Side-chain replacements in an antibody Fv against a STAS/SEC14 domain-containing protein

The target is a bacterial STAS/SEC14 domain-containing protein.

Target sequence: MIDLIDIGIDDALAFRVEGSITKDEMTTVLNHAREKIEAHDTIVLFEQIDSFGSVEMGALVEEFKYLFEVGISNIRKAAVLTDKKWVTKVVALEDKVFKSIEMKCFPISEREAAIAFLREA

Starting Fv, numbered sequentially along each chain: VH: QVQLQQSGPRLVRPSQTLSLTCAISGDSIKTSAAWSSWIRQSPSRGLEWLGRTLYLYGWINEYAVSVKSRITVNPDTSRNQFTLQLNSVTPEDTALYYCARSLTFFNPGALAYWGQGTLVTVSS VL: QSALTQPASVSGSPGQSITISCTGTSSNIGRSKEVTWYQQHPDKAPKVLLYFVNNRPSGVSSRFSGSKSGNTASLTISGLQAEDQADYHCSSTDRDVDVVFGGGTKLTVL

Predicted structure:
Amino acid sequence: MIDLIDIGIDDALAFRVEGSITKDEMTTVLNHAREKIEAHDTIVLFEQIDSFGSVEMGALVEEFKYLFEVGISNIRKAAVLTDKKWVTKVVALEDKVFKSIEMKCFPISEREAAIAFLREA
Amino acid sequence: QVQLQQSGPRLVRPSQTLSLTCAISGDSIKTSAAWSSWIRQSPSRGLEWLGRTLYLYGWINEYAVSVKSRITVNPDTSRNQFTLQLNSVTPEDTALYYCARSLTFFNPGALAYWGQGTLVTVSS
Amino acid sequence: QSALTQPASVSGSPGQSITISCTGTSSNIGRSKEVTWYQQHPDKAPKVLLYFVNNRPSGVSSRFSGSKSGNTASLTISGLQAEDQADYHCSSTDRDVDVVFGGGTKLTVL
Repeated sequence: MIDLIDIGIDDALAFRVEGSITKDEMTTVLNHAREKIEAHDTIVLFEQIDSFGSVEMGALVEEFKYLFEVGISNIRKAAVLTDKKWVTKVVALEDKVFKSIEMKCFPISEREAAIAFLREA
Repeated sequence: QVQLQQSGPRLVRPSQTLSLTCAISGDSIKTSAAWSSWIRQSPSRGLEWLGRTLYLYGWINEYAVSVKSRITVNPDTSRNQFTLQLNSVTPEDTALYYCARSLTFFNPGALAYWGQGTLVTVSS
Repeated sequence: QSALTQPASVSGSPGQSITISCTGTSSNIGRSKEVTWYQQHPDKAPKVLLYFVNNRPSGVSSRFSGSKSGNTASLTISGLQAEDQADYHCSSTDRDVDVVFGGGTKLTVL
């Protein structure tokens, strides 16, 4: 399940992940990302990860189409909120690989610190 | 089809290091994006997760709090296997040891593939 | 001491439905849907039945289903068969200790 959420930042795409991710859910999130980029040119990500279940192959296909068509250059910052230690370690490795995106992890309880990070220039 | 084959000694003396190996066939330890885990089972404590490793953008290790000062899990990509090293063993480490692999990296606790088990006795 | 509480044993007759409970806390079962059920026959490795509460891997019978409410997860076996006689273990992620297991439930088919 992916639910879009509001964090009070106009150029933010914010969502919460719990469990399995379907093709339709991924498509919906990616369409909102396209709309935000069209409106603002660059965006920030707020990603709250409570748990993972599974990812449908159709969801991966939609994500690949998005990356091929749009690329990651339109994302300047990403805040990942999780209490899962392994996700924090993955994000630290991703931050080293994707140098165009400033990425940082926060405990789920520290929503306001994550929002403050996304607002910084 | 994924298969896991365990090997290692069945008797270890107290204070020594327990070392077990899990060889993977039908899948790649590095490129399959699945967790490789060690679990043990004893009559007194039941099933007990010990540690795991994953490759995504690099190697990630996680260890159970109860053993994290004594445990190492090492992947070996050239042999497509992973090892358990548990230092300074005591008789309370006597158990049936399993290696296992998850379905996907998304679910580290969903262990779909299991080795045959190795009964390790820690005794003088 | 198991972090998750399961009944030590349950029994049922062929064709009946039975339910095995797994009770934890707000730091594990109450926190997320990362709940897994294993079946273990004597002298064999555990076999995953369900993950993420009710997701069934390929090859697992639809007679096995799961649910979760609050701090309690449940495994239901419908149409009980003789080969269902085994030990059943639940597991969950936990905020503090990563992976926790129940003590196991011995199912007897009468």

Every structure and every verdict on binding here is computed, not measured.

The first design makes the replacement H:I60L in CDR-H2 and is predicted to weaken binding relative to the starting baseline. (H: and L: mark the antibody's heavy and light chains; unprefixed residues are the target's.) H:Ile60 rests against Lys89, Val90 and Leu93 on a target helix, whereas the leucine variant cannot be placed with confidence. The two side chains are equal in size, so the branching of isoleucine probably matters to the fit.

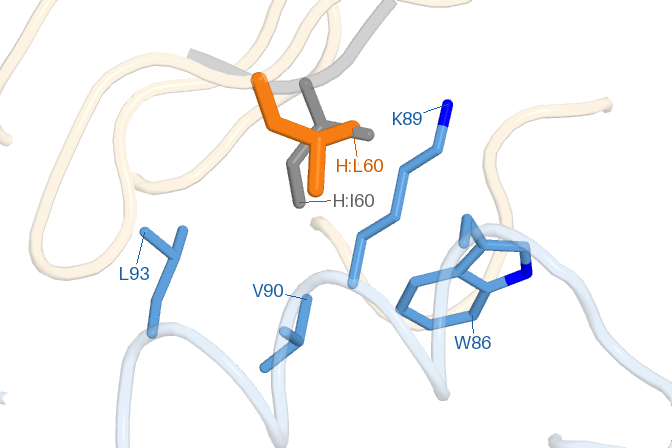
H:I60L is shown with the old side chain in gray, the new one in orange, and target residues Trp86, Lys89, Val90 and Leu93 in blue. In every panel, a dashed line is a polar contact in that particular model; some don't hold up in repeat predictions, and the text doesn't count them.

H:P108I, in CDR-H3, is predicted to weaken binding greatly. H:Pro108 lies against the target's Trp86, and with isoleucine no reliable model of the complex emerges. Proline both restrains the backbone and offers a compact ring to an aromatic face, and isoleucine may do neither job as well.

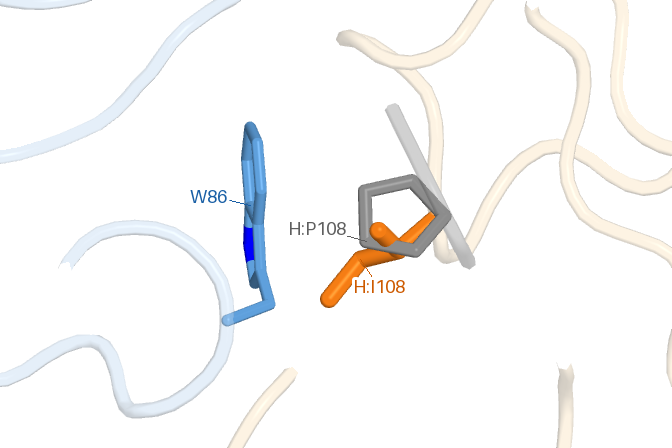
H:P108I is overlaid on the baseline pose beside target Trp86.

With H:L56Y in CDR-H2, binding is predicted to strengthen. Leucine contacts only Val90, while tyrosine keeps that contact, reaches Glu94 and forms a hydrogen bond to it. Its neighbor H:Tyr57 gives up both its own bond to Glu94 and its contact with Val90, and L:Asn55 gains a hydrogen bond to Ser54. A ring tipped with a hydroxyl seems well suited to a helix face where a nonpolar residue adjoins an acid, though the other shifts may contribute. This design becomes the baseline.

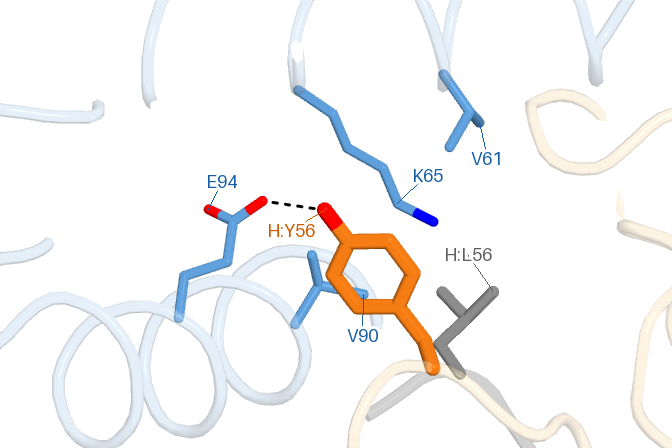
H:L56Y is shown with target Val61, Lys65, Val90 and Glu94.

At the same position, H:Y56M is predicted to weaken binding. Methionine still touches Val90 but leaves Glu94. H:Tyr57 recovers its Val90 contact and Glu94 bond while losing touch with Val97, and the bond from L:Asn55 to Ser54 disappears. Leucine and methionine thus behave much alike, which suggests that nonpolar contact is only part of what tyrosine offers.

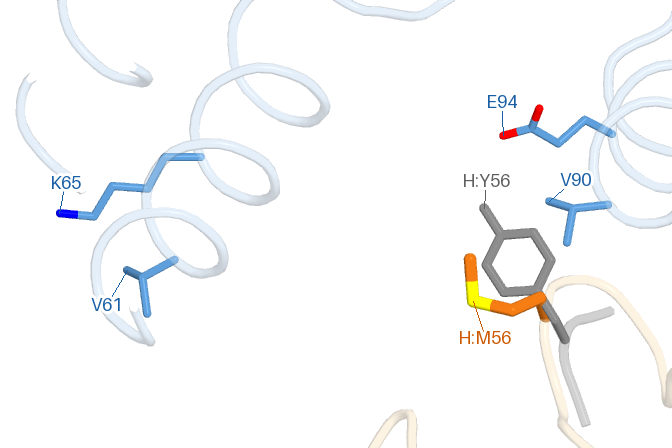
H:Y56M is shown with target Val61, Lys65, Val90 and Glu94.

H:I60Q is predicted to weaken binding sharply. It removes the isoleucine that covers Lys89, Val90 and Leu93, and the variant has no dependable placement. A polar amide is probably a poor match for this largely nonpolar surface. Taken with the leucine result, the position appears sensitive to both shape and polarity.

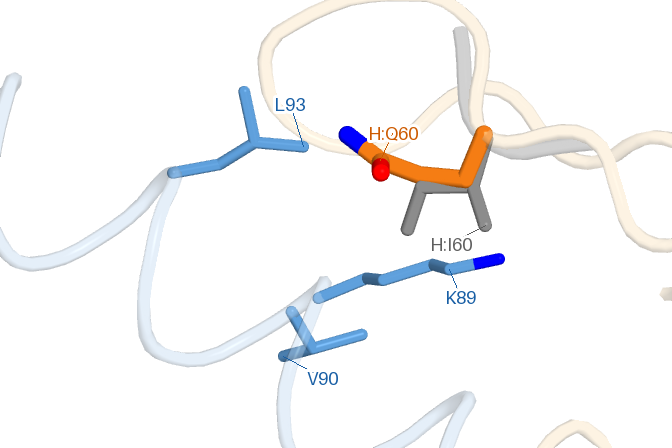
H:I60Q is overlaid on the baseline pose near target Lys89, Val90 and Leu93.

In CDR-L1, L:E34T is predicted to weaken binding by a wide margin. H-chain packing is left unedited, but the salt bridge from L:Glu34 to Lys84, on a target loop, loses its acid. Threonine is short and neutral and could not supply that charge, a likely cause, although the variant's own contacts are unresolved.

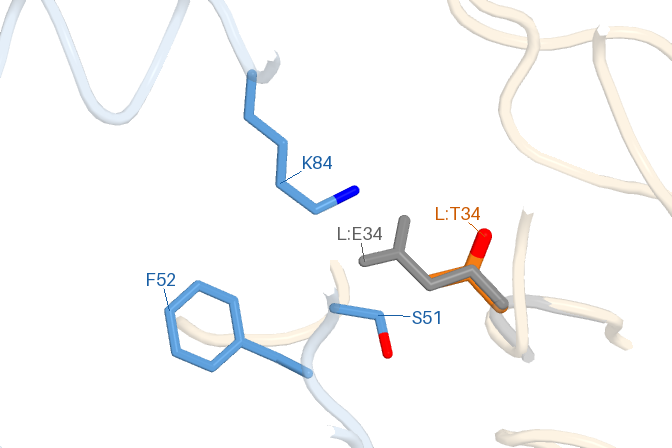
L:E34T is overlaid on the baseline pose near target Ser51, Phe52 and Lys84.

A much bigger side chain in the same place, L:E34W, is also predicted to weaken binding greatly. Lys84 again loses its partner, and the model settles on no trustworthy arrangement. Since a small and a large neutral residue both fare badly, the missing negative charge is the simplest shared explanation.

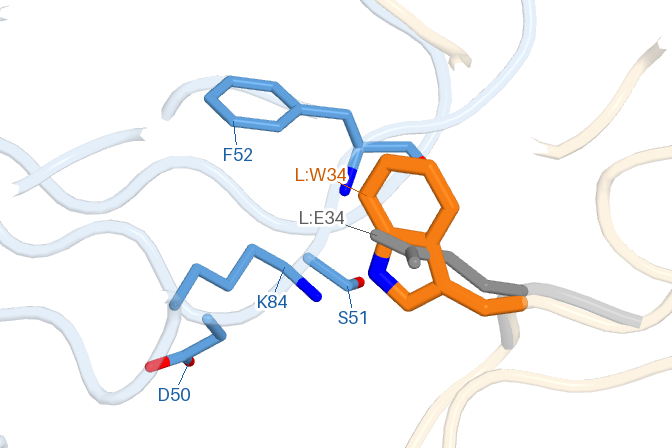
L:E34W is overlaid on the baseline pose near target Asp50, Ser51, Phe52 and Lys84.

The CDR-H3 replacement H:T104M is predicted to weaken binding severely. H:Thr104 makes no consistent contact with the target, and the methionine variant is not confidently positioned, so contacts do not explain the result. One possibility is that threonine helps shape the loop that presents H:Phe105 and H:Phe106.

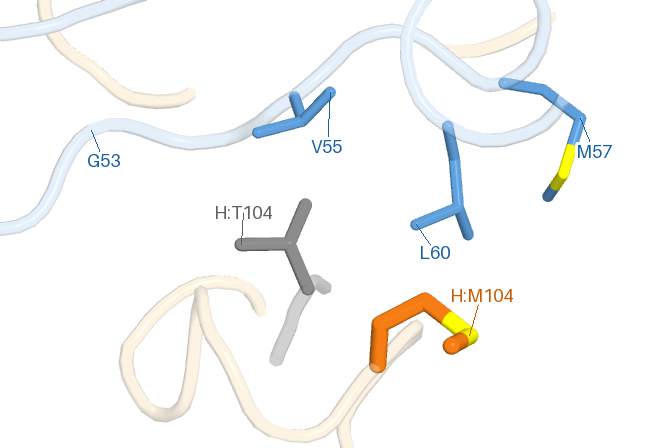
H:T104M is shown with target Gly53, Val55, Met57 and Leu60.

H:W35R, in CDR-H1, is predicted to weaken binding a great deal. H:Trp35 presses against Trp86, as do H:Phe105 and H:Pro108. Where the arginine variant would sit is uncertain, but exchanging a broad aromatic ring for a flexible, charged chain plausibly disrupts this cluster.

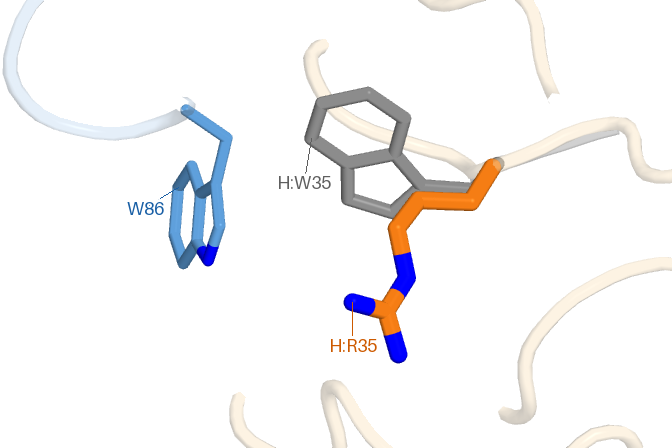
H:W35R is overlaid on the baseline pose beside target Trp86.

For L:S32L in CDR-L1, the prediction is weaker binding. Serine only grazes the target's Ser51, whereas leucine sits firmly against it. More contact is therefore not always a gain: covering a polar loop residue with a nonpolar group may cost more than it returns.

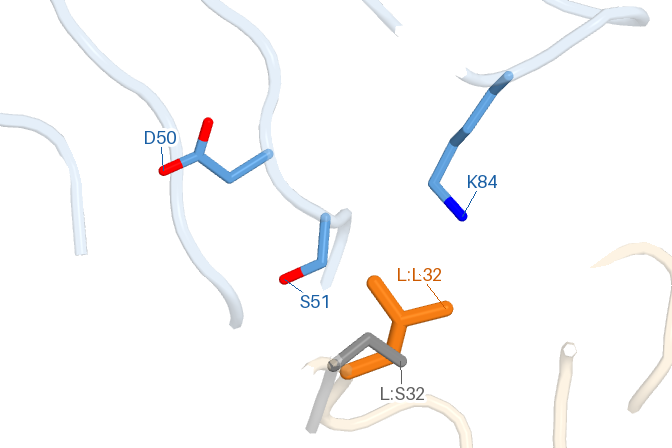
L:S32L is shown with target Asp50, Ser51 and Lys84.

H:P108I returns, now on the baseline carrying H:Tyr56, and is again predicted to weaken binding greatly. The proline that meets Trp86 is gone, and the docking is once more uncertain. The gain in CDR-H2 apparently does not relax the need for proline here.

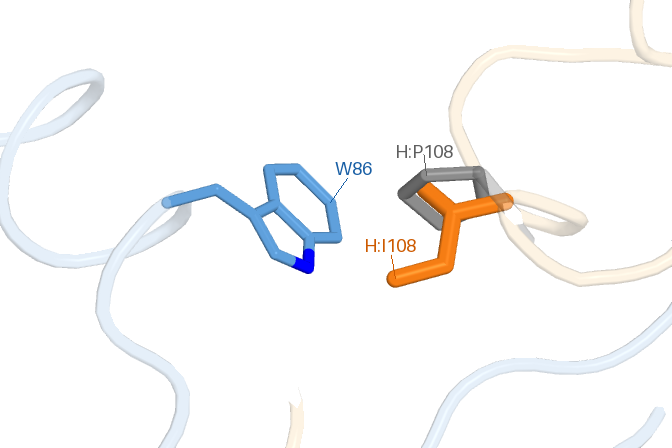
H:P108I is shown beside target Trp86.

Back in CDR-H2, H:G58R is predicted to weaken binding. H:Gly58 just brushes Leu93, and the arginine variant gives no clear binding geometry. A long, charged side chain may be unwelcome beside that leucine, or the loop may rely on backbone angles that glycine adopts most easily.

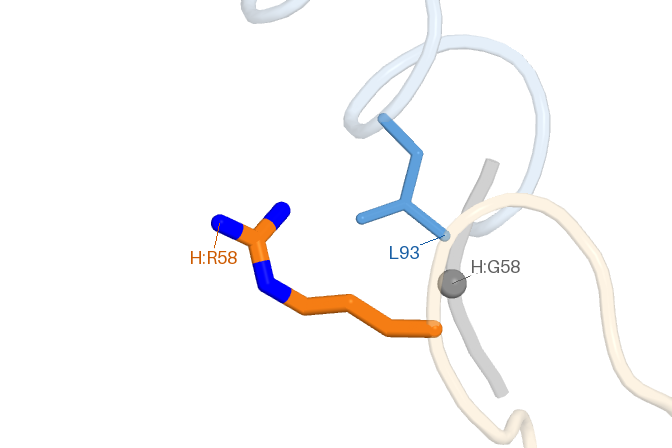
H:G58R is shown beside target Leu93.

H:N107D, in CDR-H3, is predicted to strengthen binding. Although H:Asn107 bonds to the backbone of Gly53 in the starting design, it has no persistent target contact in the current baseline, and neither does aspartate. Direct contacts therefore leave the gain unexplained. The replacement adds a negative charge with little change in shape, so longer-range electrostatics or loop conformation could be responsible. It joins H:L56Y in the baseline.

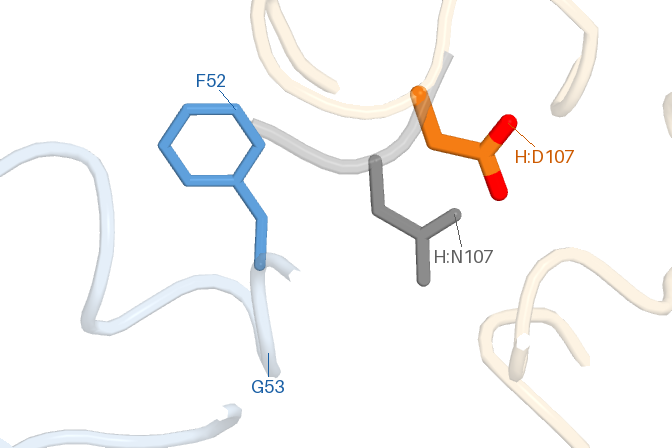
H:N107D is shown with target Phe52 and Gly53.

The CDR-H2 replacement H:N61E is predicted to strengthen binding further. Asparagine and glutamate make the same backbone hydrogen bond to Lys89, so no new contact accounts for the difference. Extra negative charge in the neighborhood of that lysine, which already pairs with H:Glu62, may help from a distance. This replacement is also carried into the baseline.

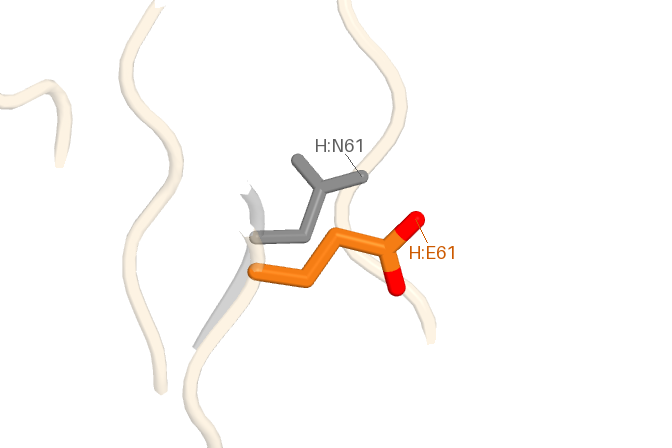
H:N61E is shown with no target residue close enough to be drawn.

With L:R31Y in CDR-L1, binding is predicted to weaken. L:Arg31 forms a salt bridge with Asp83 in the starting design but only skims it in this baseline, and tyrosine makes glancing contact with Asp83 and Lys84. These faint contacts explain little, though the ring may forfeit a residual attraction to Asp83 without gaining real packing.

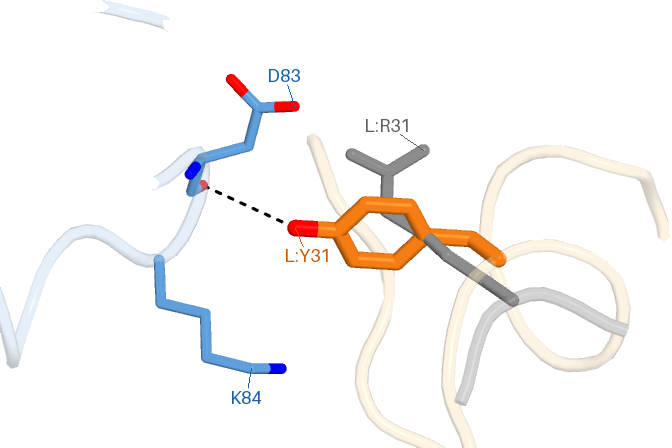
L:R31Y is shown with target Asp83 and Lys84.

H:W35M is predicted to weaken binding sharply. It takes away the ring that meets Trp86, and the resulting complex is too uncertain to read contacts from. Nonpolar methionine fares badly, as charged arginine does, which points to the size and flat shape of tryptophan rather than hydrophobicity alone.

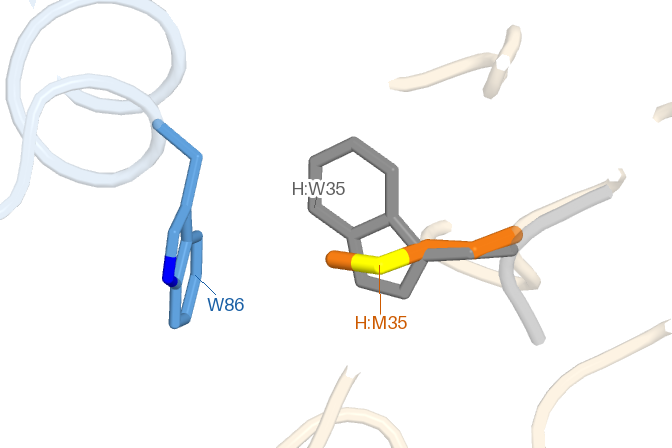
H:W35M is overlaid on the baseline pose beside target Trp86.

The best design overall is H:L56Y/H:N107D/H:N61E. It is predicted to bind far more strongly than the start, with moderate confidence in its modelled interface.

Final sequence: VH: QVQLQQSGPRLVRPSQTLSLTCAISGDSIKTSAAWSSWIRQSPSRGLEWLGRTLYYYGWIEEYAVSVKSRITVNPDTSRNQFTLQLNSVTPEDTALYYCARSLTFFDPGALAYWGQGTLVTVSS VL: QSALTQPASVSGSPGQSITISCTGTSSNIGRSKEVTWYQQHPDKAPKVLLYFVNNRPSGVSSRFSGSKSGNTASLTISGLQAEDQADYHCSSTDRDVDVVFGGGTKLTVL

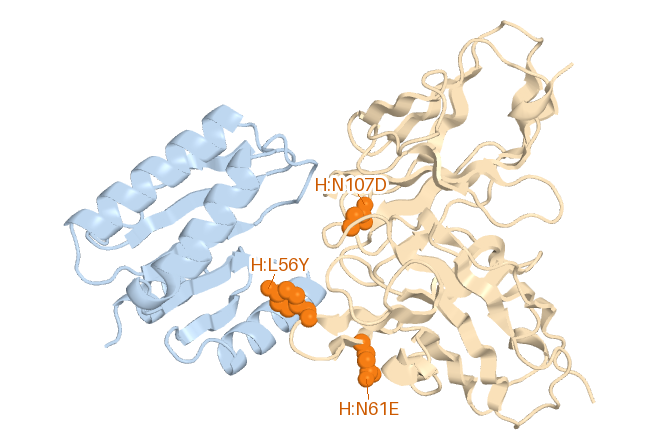
The whole final complex is shown with the target in pale blue, the binder in pale orange, and the side chains from H:L56Y/H:N107D/H:N61E as orange spheres.

The predictions favor a binder that covers the target's helical face from Trp86 to Val97 with closely fitted aromatic and nonpolar side chains. H:Trp35, H:Phe105 and H:Pro108 gather around Trp86, and the branched H:Ile60 lies across Lys89, Val90 and Leu93. H:Tyr56 combines packing on Val90 with a hydrogen bond to Glu94, while H:Tyr57 meets Val97 and Phe98. On a nearby loop, the target's Phe52 is met by H:Phe106 and L:Phe52, though neither is varied here.

They also favor acids opposite the target's lysines, with L:Glu34 at Lys84 and the framework residue H:Glu62 at Lys89. H:Glu61 and H:Asp107 are preferred to asparagine even without new contacts. The predictions disfavor removing the charge of L:Glu34, trading the rings of H:Trp35, H:Tyr56 or H:Pro108 for open chains, and altering the shape or polarity of H:Ile60. Added bulk at H:Gly58, H:Thr104 or L:Ser32 and an aromatic ring in place of L:Arg31 are disfavored too, so a position that makes little contact with this target is not necessarily free to change.